Q: The target is a CUB domain-containing protein from Adineta steineri.

Target sequence: MVKPPYKPSQLPLVSINGTIIGIYKTTVGTNSTTATPGNYIGQYIPTESPYNACDNNTGTKYLSFGTCGETTIDSICGLNTGLYLELQRGLSLIIGLQMCTGNDYPERDPFIVSLEGSNLSGTVLNLGTSWTLIYNGPSGLQTDPGRSTCGRFQSINNTIQYKSYRFLVSAKRSISNSVQYSEIQLHGY

Starting minibinder sequence: MAKDLHELGLGLLVDKDGNVSFKSTKNPTLEDFEAVLKHQQFDPEIQEMLRKGFEKYLKEKREKEQ

Predicted complex (target, then binder):
Amino acid sequence: MVKPPYKPSQLPLVSINGTIIGIYKTTVGTNSTTATPGNYIGQYIPTESPYNACDNNTGTKYLSFGTCGETTIDSICGLNTGLYLELQRGLSLIIGLQMCTGNDYPERDPFIVSLEGSNLSGTVLNLGTSWTLIYNGPSGLQTDPGRSTCGRFQSINNTIQYKSYRFLVSAKRSISNSVQYSEIQLHGY
Amino acid sequence: MAKDLHELGLGLLVDKDGNVSFKSTKNPTLEDFEAVLKHQQFDPEIQEMLRKGFEKYLKEKREKEQ
């Protein structure tokens, strides 16, 4: 059986109608720590919540401080943050991702990202053992595409359907107080 | 054993030419760094980029200590 060729015009699967949980202090394979709204350690700006990364709107962004607060500027701020989600549509085969930048501060752009899949549901998704790694590579923002703009599509060599996905940012473009992005678009079937 | 660059105190910096460099609040060894690469399973292109950055970090650190 010949697999169909890759086509970058596939529509994103992630929608705002699924469960979306912001996380911080979390790396590939580890337990998730739930992020909360605010401007301090483990927090995301309340009006710039995880929902904004999945609403198919490059005019809204998700901004995370990670292990820093709003007033700290360092290379580590915002790293090891992200989200996990349960797709409302159910089991989906993710074969690629595309990230879109926020409205300002290119220093906050994700640089290295990971994606993990799971067929479990609910609070067990906080356990690192619930997740299987399917991507750990470039964000597609290696070259700054501009503000509120989508970068290069990143192919994922994945053959397994999952109903839940965990996305993490492990590196950003430069020194800044946070990590931010307007979209993490998951593509597939 | 450290699982990520942050546990090693390593902050990644990317210059305008796309070169990676590191700053650290700790004194990680090459062994520490390689253990993180093994755990994270980065795409090979990313691993090479990170290794080059860490080699530069170690060289600069040695030169400053002299």

A: Every structure here, and every gain, loss or lack of change in binding, is computed rather than measured.

Q: The starting design is our reference. Val14, in the binder's first strand, rests against target Phe111. Does Val14 to Gln disrupt association with the target?

A: Yes, association is predicted to be severely disrupted, and the mutation is dropped. No reliable bound arrangement emerges. A polar amide is probably a poor substitute for a compact hydrophobic side chain beside an aromatic ring, and valine also suits a strand better.

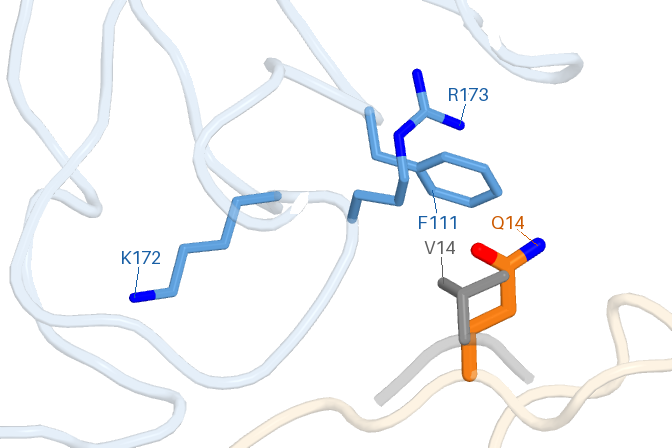
Binder Val14 to Gln, with the old side chain in gray, the new one in orange, and target Phe111, Lys172 and Arg173 in blue. In every panel, a dashed line is a polar contact in that particular model; only those that persist from model to model count as bonds in the text.

Q: Leu50, in the binder's second helix, only grazes target Ile112. For Leu50 to Val, which way does binding move?

A: Neither way appreciably, by prediction, so the reference stays. The shorter valine makes no consistent target contact, which suggests that the leucine's glancing contact contributes little in this design.

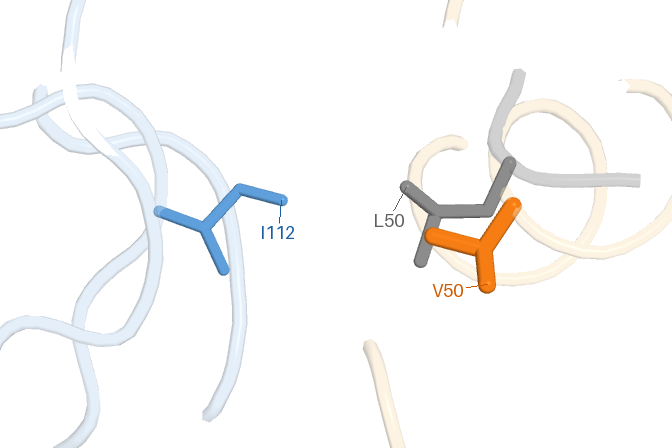
Binder Leu50 to Val, shown with target Ile112.

Q: Gln40, in the binder's first helix, hydrogen-bonds through its backbone to target Asn136. How does Gln40 to Arg compare with the reference?

A: It is predicted to outperform the reference, and takes its place. Arginine keeps the backbone bond, lies against target Thr27 and hydrogen-bonds to target Asn80, so its reach and its donor-rich tip may explain the gain.

Elsewhere, binder Asp4 trades contact with target Thr27 for a hydrogen bond to Asn80. Binder Val14 and Val20 gain contacts with target Arg173 and Phe111, respectively, while binder Leu12 eases off target Ala171.

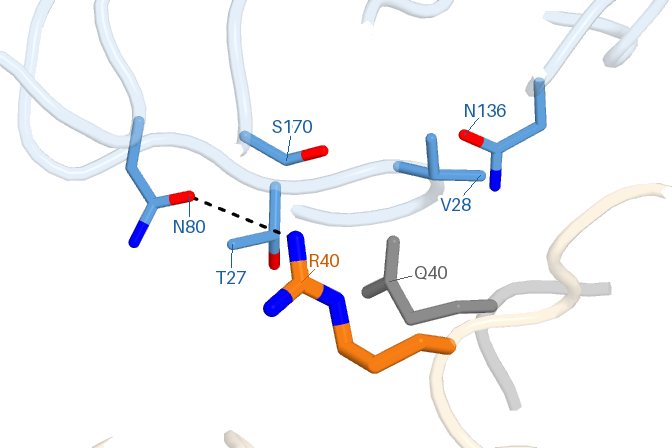
Binder Gln40 to Arg, shown with target Thr27, Asn80 and Asn136.

Q: Phe42, in the loop between the binder's helices, sits against target Ile112 and Asn136. Does Phe42 to Glu improve binding?

A: No, predicted binding is far worse, and the binder cannot be placed with confidence. The likely cause is that a charged group, which prefers water, replaces a ring covering a hydrophobic spot. Phe42 stays.

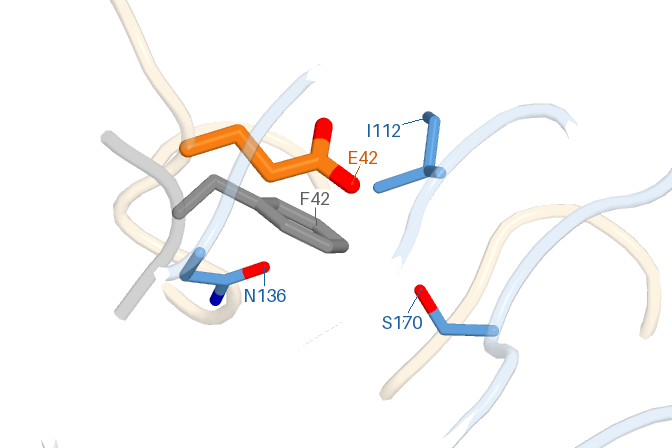
Binder Phe42 to Glu, shown with target Ile112, Asn136 and Ser170.

Q: In the binder's loops, His6 contacts target Ile76 and Asp17 brushes target Thr143. Ile46, in its second helix, meets target Ile112, Gly137 and Pro138. Would His6 to Ile, Asp17 to Thr and Ile46 to Met be worth keeping together?

A: No, predicted binding declines sharply, and none is kept. With three simultaneous mutations and no dependable bound structure, the loss cannot be assigned to any one of them.

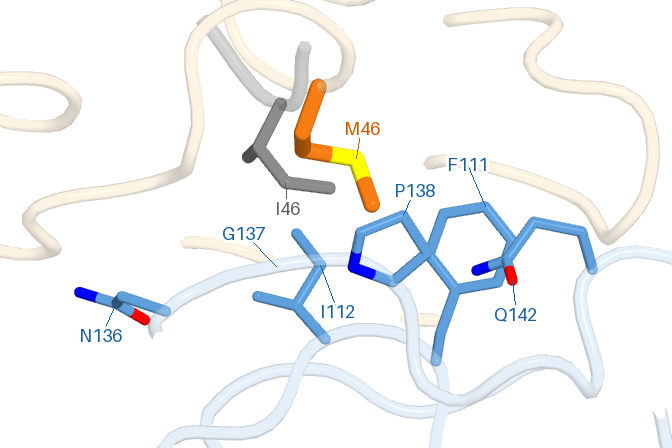
Binder Ile46 to Met, laid onto the earlier design's pose, with target Ile112, Gly137 and Pro138.

Q: Binder Arg40 engages target Thr27, Asn80 and Asn136. Binder loop residue Asp43 hydrogen-bonds to target Asn136 and touches Gly137, while binder Ile46 covers target Ile112, Gly137 and Pro138. Tell me if combining Arg40 to Ala, Asp43 to Leu and Ile46 to Gln compromises binding.

A: Yes, modelled binding is badly compromised, and the reference holds. No credible complex emerges. Alanine cannot make arginine's side-chain bond, and glutamine brings polarity to a nonpolar patch, but this design does not separate the possible causes.

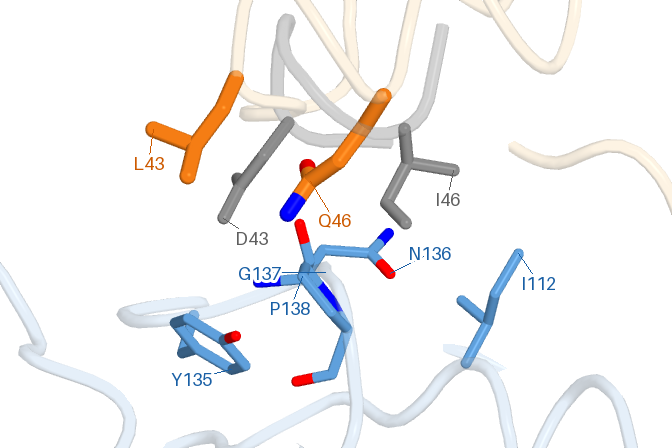
Binder Ile46 to Gln and Asp43 to Leu, shown with target Ile112, Asn136, Gly137 and Pro138.

Q: Binder Arg40 reaches target Thr27 and Asn80, besides its backbone bond to Asn136. Does Arg40 to Lys disrupt association?

A: Yes, association is predicted to weaken, so arginine stays. Lysine keeps only the backbone bond to target Asn136. Positive charge alone seems insufficient: arginine's broad, flat guanidinium group probably offers packing and hydrogen-bond geometry that lysine's amine lacks.

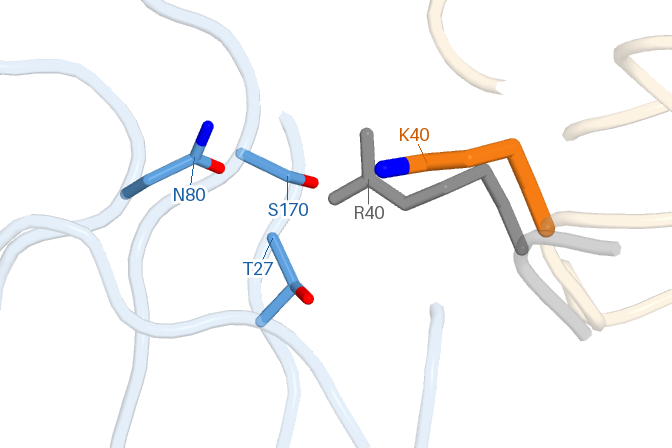
Binder Arg40 to Lys, shown with target Thr27, Asn80 and Ser170.

Q: Back to binder Phe42, which lies on target Ile112 and Asn136. For Phe42 to Ser, what is the direction of any change?

A: Steeply downward: predicted binding deteriorates, and the mutation is discarded. The binder has no well-defined position on the target. Serine is small and uncharged, so losing the large nonpolar ring appears harmful even when no charge is introduced.

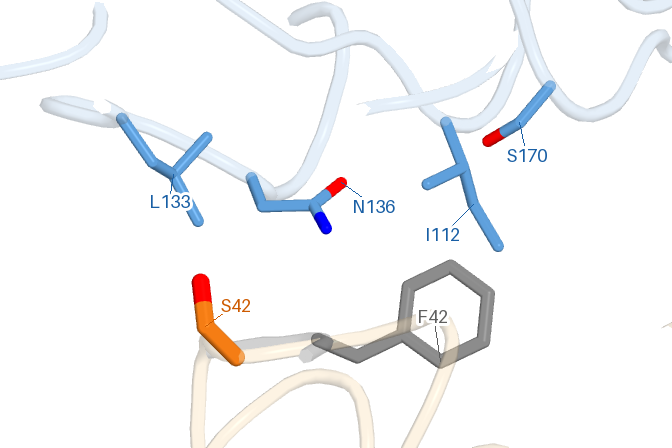
Binder Phe42 to Ser, laid onto the earlier design's pose, with target Ile112, Leu133, Asn136 and Ser170.

Q: Gly18, in the binder's second strand, makes only faint contact with target Phe111, Gln142 and Thr143. Evaluate Gly18 to Tyr against the reference.

A: It is expected to underperform by a wide margin, so glycine stays. Tyrosine does settle against target Gln142 and Thr143, and the contacts don't explain the loss. Possibly the binder needs a backbone shape here that glycine adopts more easily.

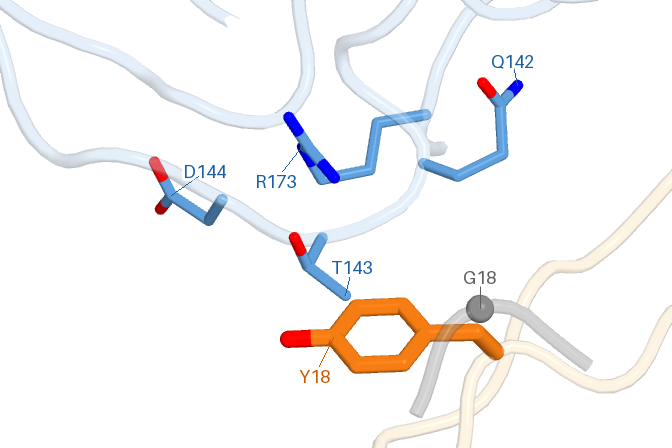
Binder Gly18 to Tyr, shown with target Gln142, Thr143, Asp144 and Arg173.

Q: Binder Asp43 bonds to the backbone of target Asn136 through both its backbone and its side chain, and leans on Asn136 and Gly137. Does Asp43 to Phe improve binding?

A: No, it is predicted to be roughly neutral, and the reference is unchanged. The bond between backbones survives, and the ring lies along target Leu133, Ile134, Tyr135 and Asn136. That wider packing may offset the lost side-chain bond.

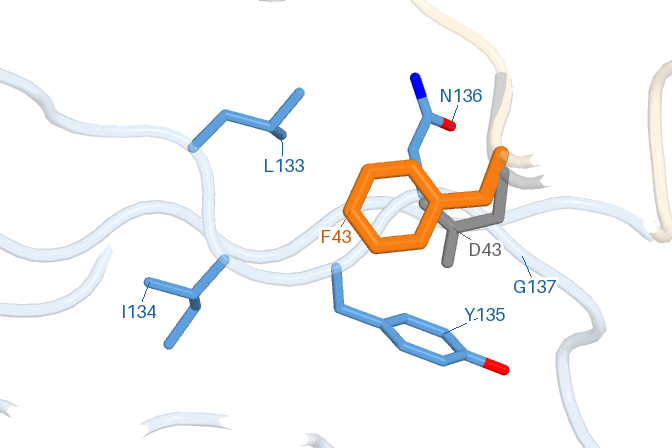
Binder Asp43 to Phe, shown with target Leu133, Ile134, Tyr135 and Asn136.

Q: In the binder's strands, Leu12 skims target Phe111, Ala171 and Lys172, and Val20 rests on Phe111. Binder Asp43 bonds to target Asn136. If Leu12 to Phe, Val20 to Pro and Asp43 to Leu were adopted, would they be worth keeping?

A: No, computed binding falls greatly, leaving no trustworthy complex. Proline is a plausible culprit because it lacks the backbone hydrogen used in strand pairing, but the other mutations could also contribute.

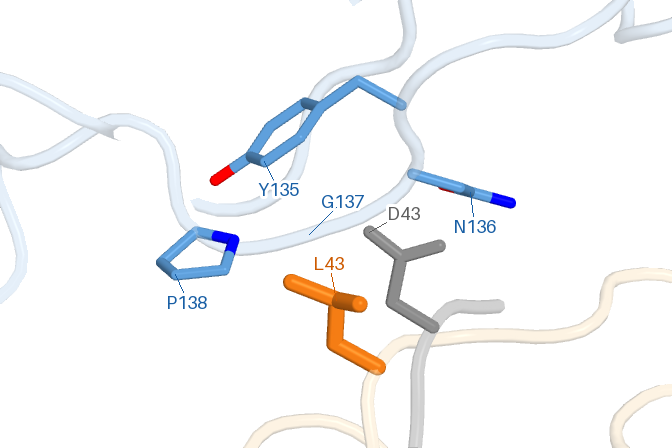
Binder Asp43 to Leu, shown with target Tyr135, Asn136, Gly137 and Pro138.

Q: Take binder Asp43 alone, with its bonds to target Asn136 and its packing against Asn136 and Gly137. Tell me if Asp43 to Ser compromises binding.

A: Yes, predicted binding is compromised, and serine is not kept. It preserves both kinds of hydrogen bond but loses the packing, and binder Gln41 loses contact with target Leu133. Taken with the phenylalanine result, this suggests that the side chain needs enough size to lie against the target.

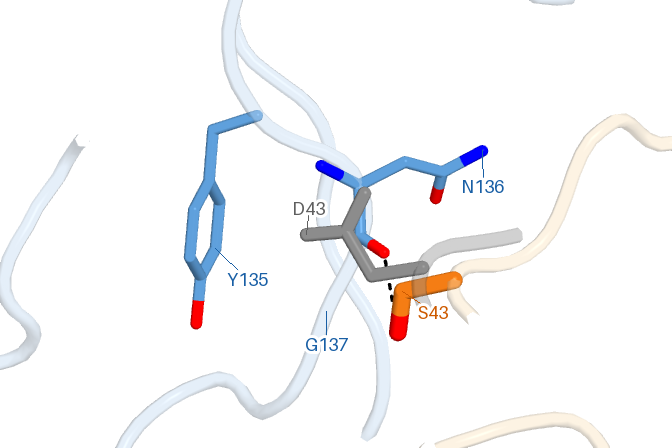
Binder Asp43 to Ser, shown with target Tyr135, Asn136 and Gly137.

Q: Ile46, in the binder's second helix, touches target Ile112, Gly137 and Pro138. Does Ile46 to Ala disrupt association?

A: No, association is predicted to improve, and this design becomes the reference. Alanine still touches target Ile112 and Gly137, while binder Met49 picks up target Pro138. Binder Asp4 loses its bond to target Asn80, and binder Asp43 its contact with target Gly137. A smaller side chain may let the helix seat more comfortably, though the contacts alone don't establish that.

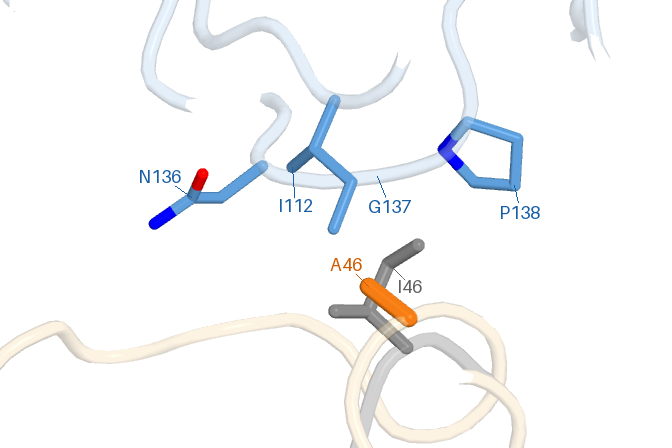
Binder Ile46 to Ala, shown with target Ile112, Asn136, Gly137 and Pro138.

Q: In this reference, binder Phe42 still meets target Ile112 and Asn136. For Phe42 to Gln, which way does binding go?

A: Downward: modelled binding deteriorates greatly, so phenylalanine remains. Glutamine touches only target Ile112, and its neighbors loosen. Binder Arg40 leaves target Thr27, binder Gln41 leaves target Leu133, and binder Asp43 loses its side-chain bond to target Asn136. The ring probably anchors this whole stretch.

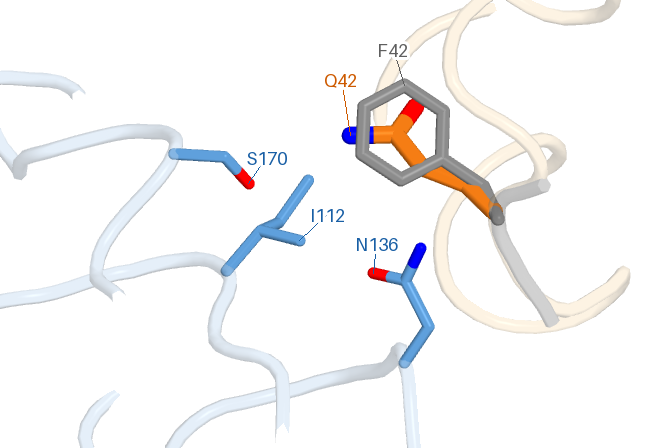
Binder Phe42 to Gln, shown with target Ile112, Asn136 and Ser170.

Q: His39, in the binder's first helix, now has no lasting target contact. Binder Asp43 bonds to target Asn136, and Met49, in the binder's second helix, touches target Phe111, Pro138 and Gln142. Evaluate His39 to Tyr, Asp43 to Asn and Met49 to Leu together.

A: The design is predicted to outperform the reference, and all three mutations carry forward. Tyr39 likewise makes no lasting contact. Asn43 keeps the backbone pairing and packing with target Asn136 but not the side-chain bond, and Leu49 holds target Phe111 and Pro138 but not Gln142.

The new contacts lie elsewhere: binder Leu12 meets target Phe111, and the backbones of binder Asp15 and Lys16 bond to target Arg173 and Asp144, respectively. The binder may sit better overall, but no single mutation can take the credit.

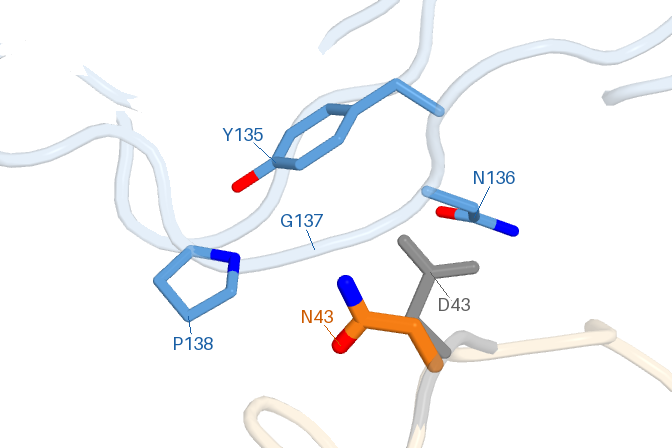
Binder Asp43 to Asn, shown with target Tyr135, Asn136, Gly137 and Pro138.

Q: Binder Leu49 now lies against target Phe111 and Pro138. Does Leu49 to Trp improve binding?

A: No, the prediction is roughly neutral, so leucine stays. Tryptophan keeps target Phe111 and exchanges Pro138 for Gln142, while binder Gly18 loses its backbone bond to target Gln142. The position seems to tolerate a larger hydrophobic group without profiting from it.

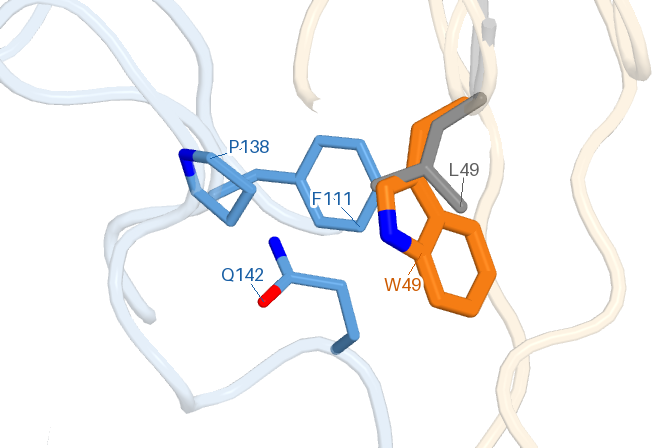
Binder Leu49 to Trp, shown with target Phe111, Pro138 and Gln142.

Q: In the binder's loops, His6 hydrogen-bonds to target Asp74 and touches Ile76, Lys16 pairs backbones with target Asp144, and Gln41 touches target Leu133 and bonds through its backbone to Asn136. Would His6 to Gln, Lys16 to Glu and Gln41 to Leu be worth keeping?

A: No, predicted binding declines. Gln6 touches target Ile76 and Leu79 but loses the Asp74 bond, Glu16 merely grazes target Thr143, and Leu41 keeps the old contacts. Binder Asp15 and Gly18 lose their backbone bonds to the target, and binder Ala46 leaves target Ile112. Repulsion between the new glutamate and target Asp144 is plausible, but this design does not isolate it.

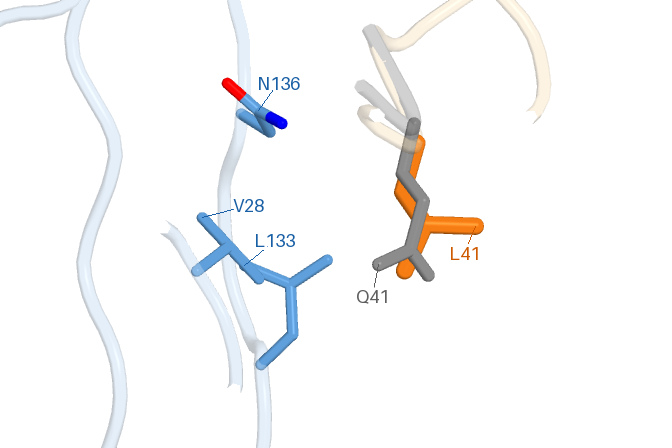
Binder Gln41 to Leu, shown with target Val28, Leu133 and Asn136.

Q: Binder Leu12 rests on target Phe111, binder Lys16 pairs with target Asp144, and binder Gln41 meets target Leu133 and Asn136. Tell me if combining Leu12 to Val, Lys16 to Tyr and Gln41 to Leu compromises binding.

A: Yes, computed binding is heavily compromised, and the reference stands. Val12 and Leu41 retain the old contacts, while Tyr16 lies against target Pro106 and Asp144 without the backbone bond. Binder His6, Asp15 and Gly18 also lose hydrogen bonds. Those losses may outweigh a regained bond from binder Asp4 to target Asn80 and new contact between binder Leu49 and target Gln142, though the mutation responsible is unclear.

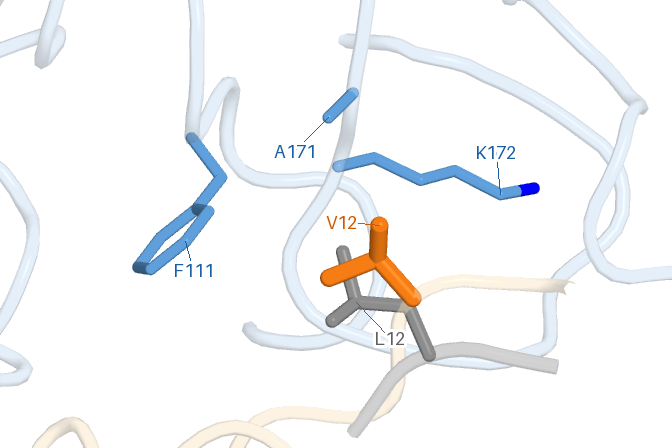
Binder Leu12 to Val, shown with target Phe111, Ala171 and Lys172.

Q: Which design is best overall?

A: The one carrying His39 to Tyr, Gln40 to Arg, Asp43 to Asn, Ile46 to Ala and Met49 to Leu. Its predicted binding is far better than the starting design's, and its interface is modelled with confidence.

Final sequence: MAKDLHELGLGLLVDKDGNVSFKSTKNPTLEDFEAVLKYRQFNPEAQELLRKGFEKYLKEKREKEQ

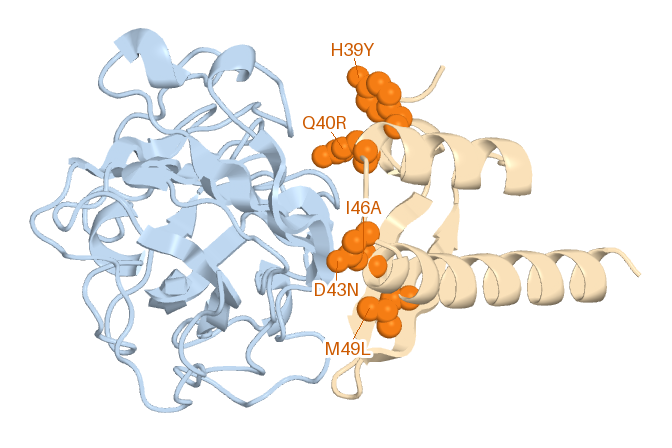
The whole final complex, with the target in pale blue, the binder in pale orange, and side chains that differ from the start as orange spheres.

Q: What does this target want from a binder?

A: The predictions favor hydrophobic cover for target Phe111, from binder Leu12, Val14, Val20 and Leu49, and for target Ile112, from binder Phe42, Ala46 and Leu50. In the binder, they prefer phenylalanine at 42 to every polar replacement tried, small alanine to isoleucine at 46, and arginine at 40, which reaches target Asn80. Binder position 43 appears to need a side chain large enough to lie against target Asn136 while their backbones pair.

Around that core, the favored design bonds the backbone of binder residues 14 to 18 to target Arg173 and Gln142 through Asp144, and binder His6 to target Asp74. The predictions argue against combinations that loosen this network, and against glutamine at binder position 14, tyrosine at 18, lysine at 40, polar residues at 42 and serine at 43. Extra bulk alone, as at 43 or 49, brings no predicted gain.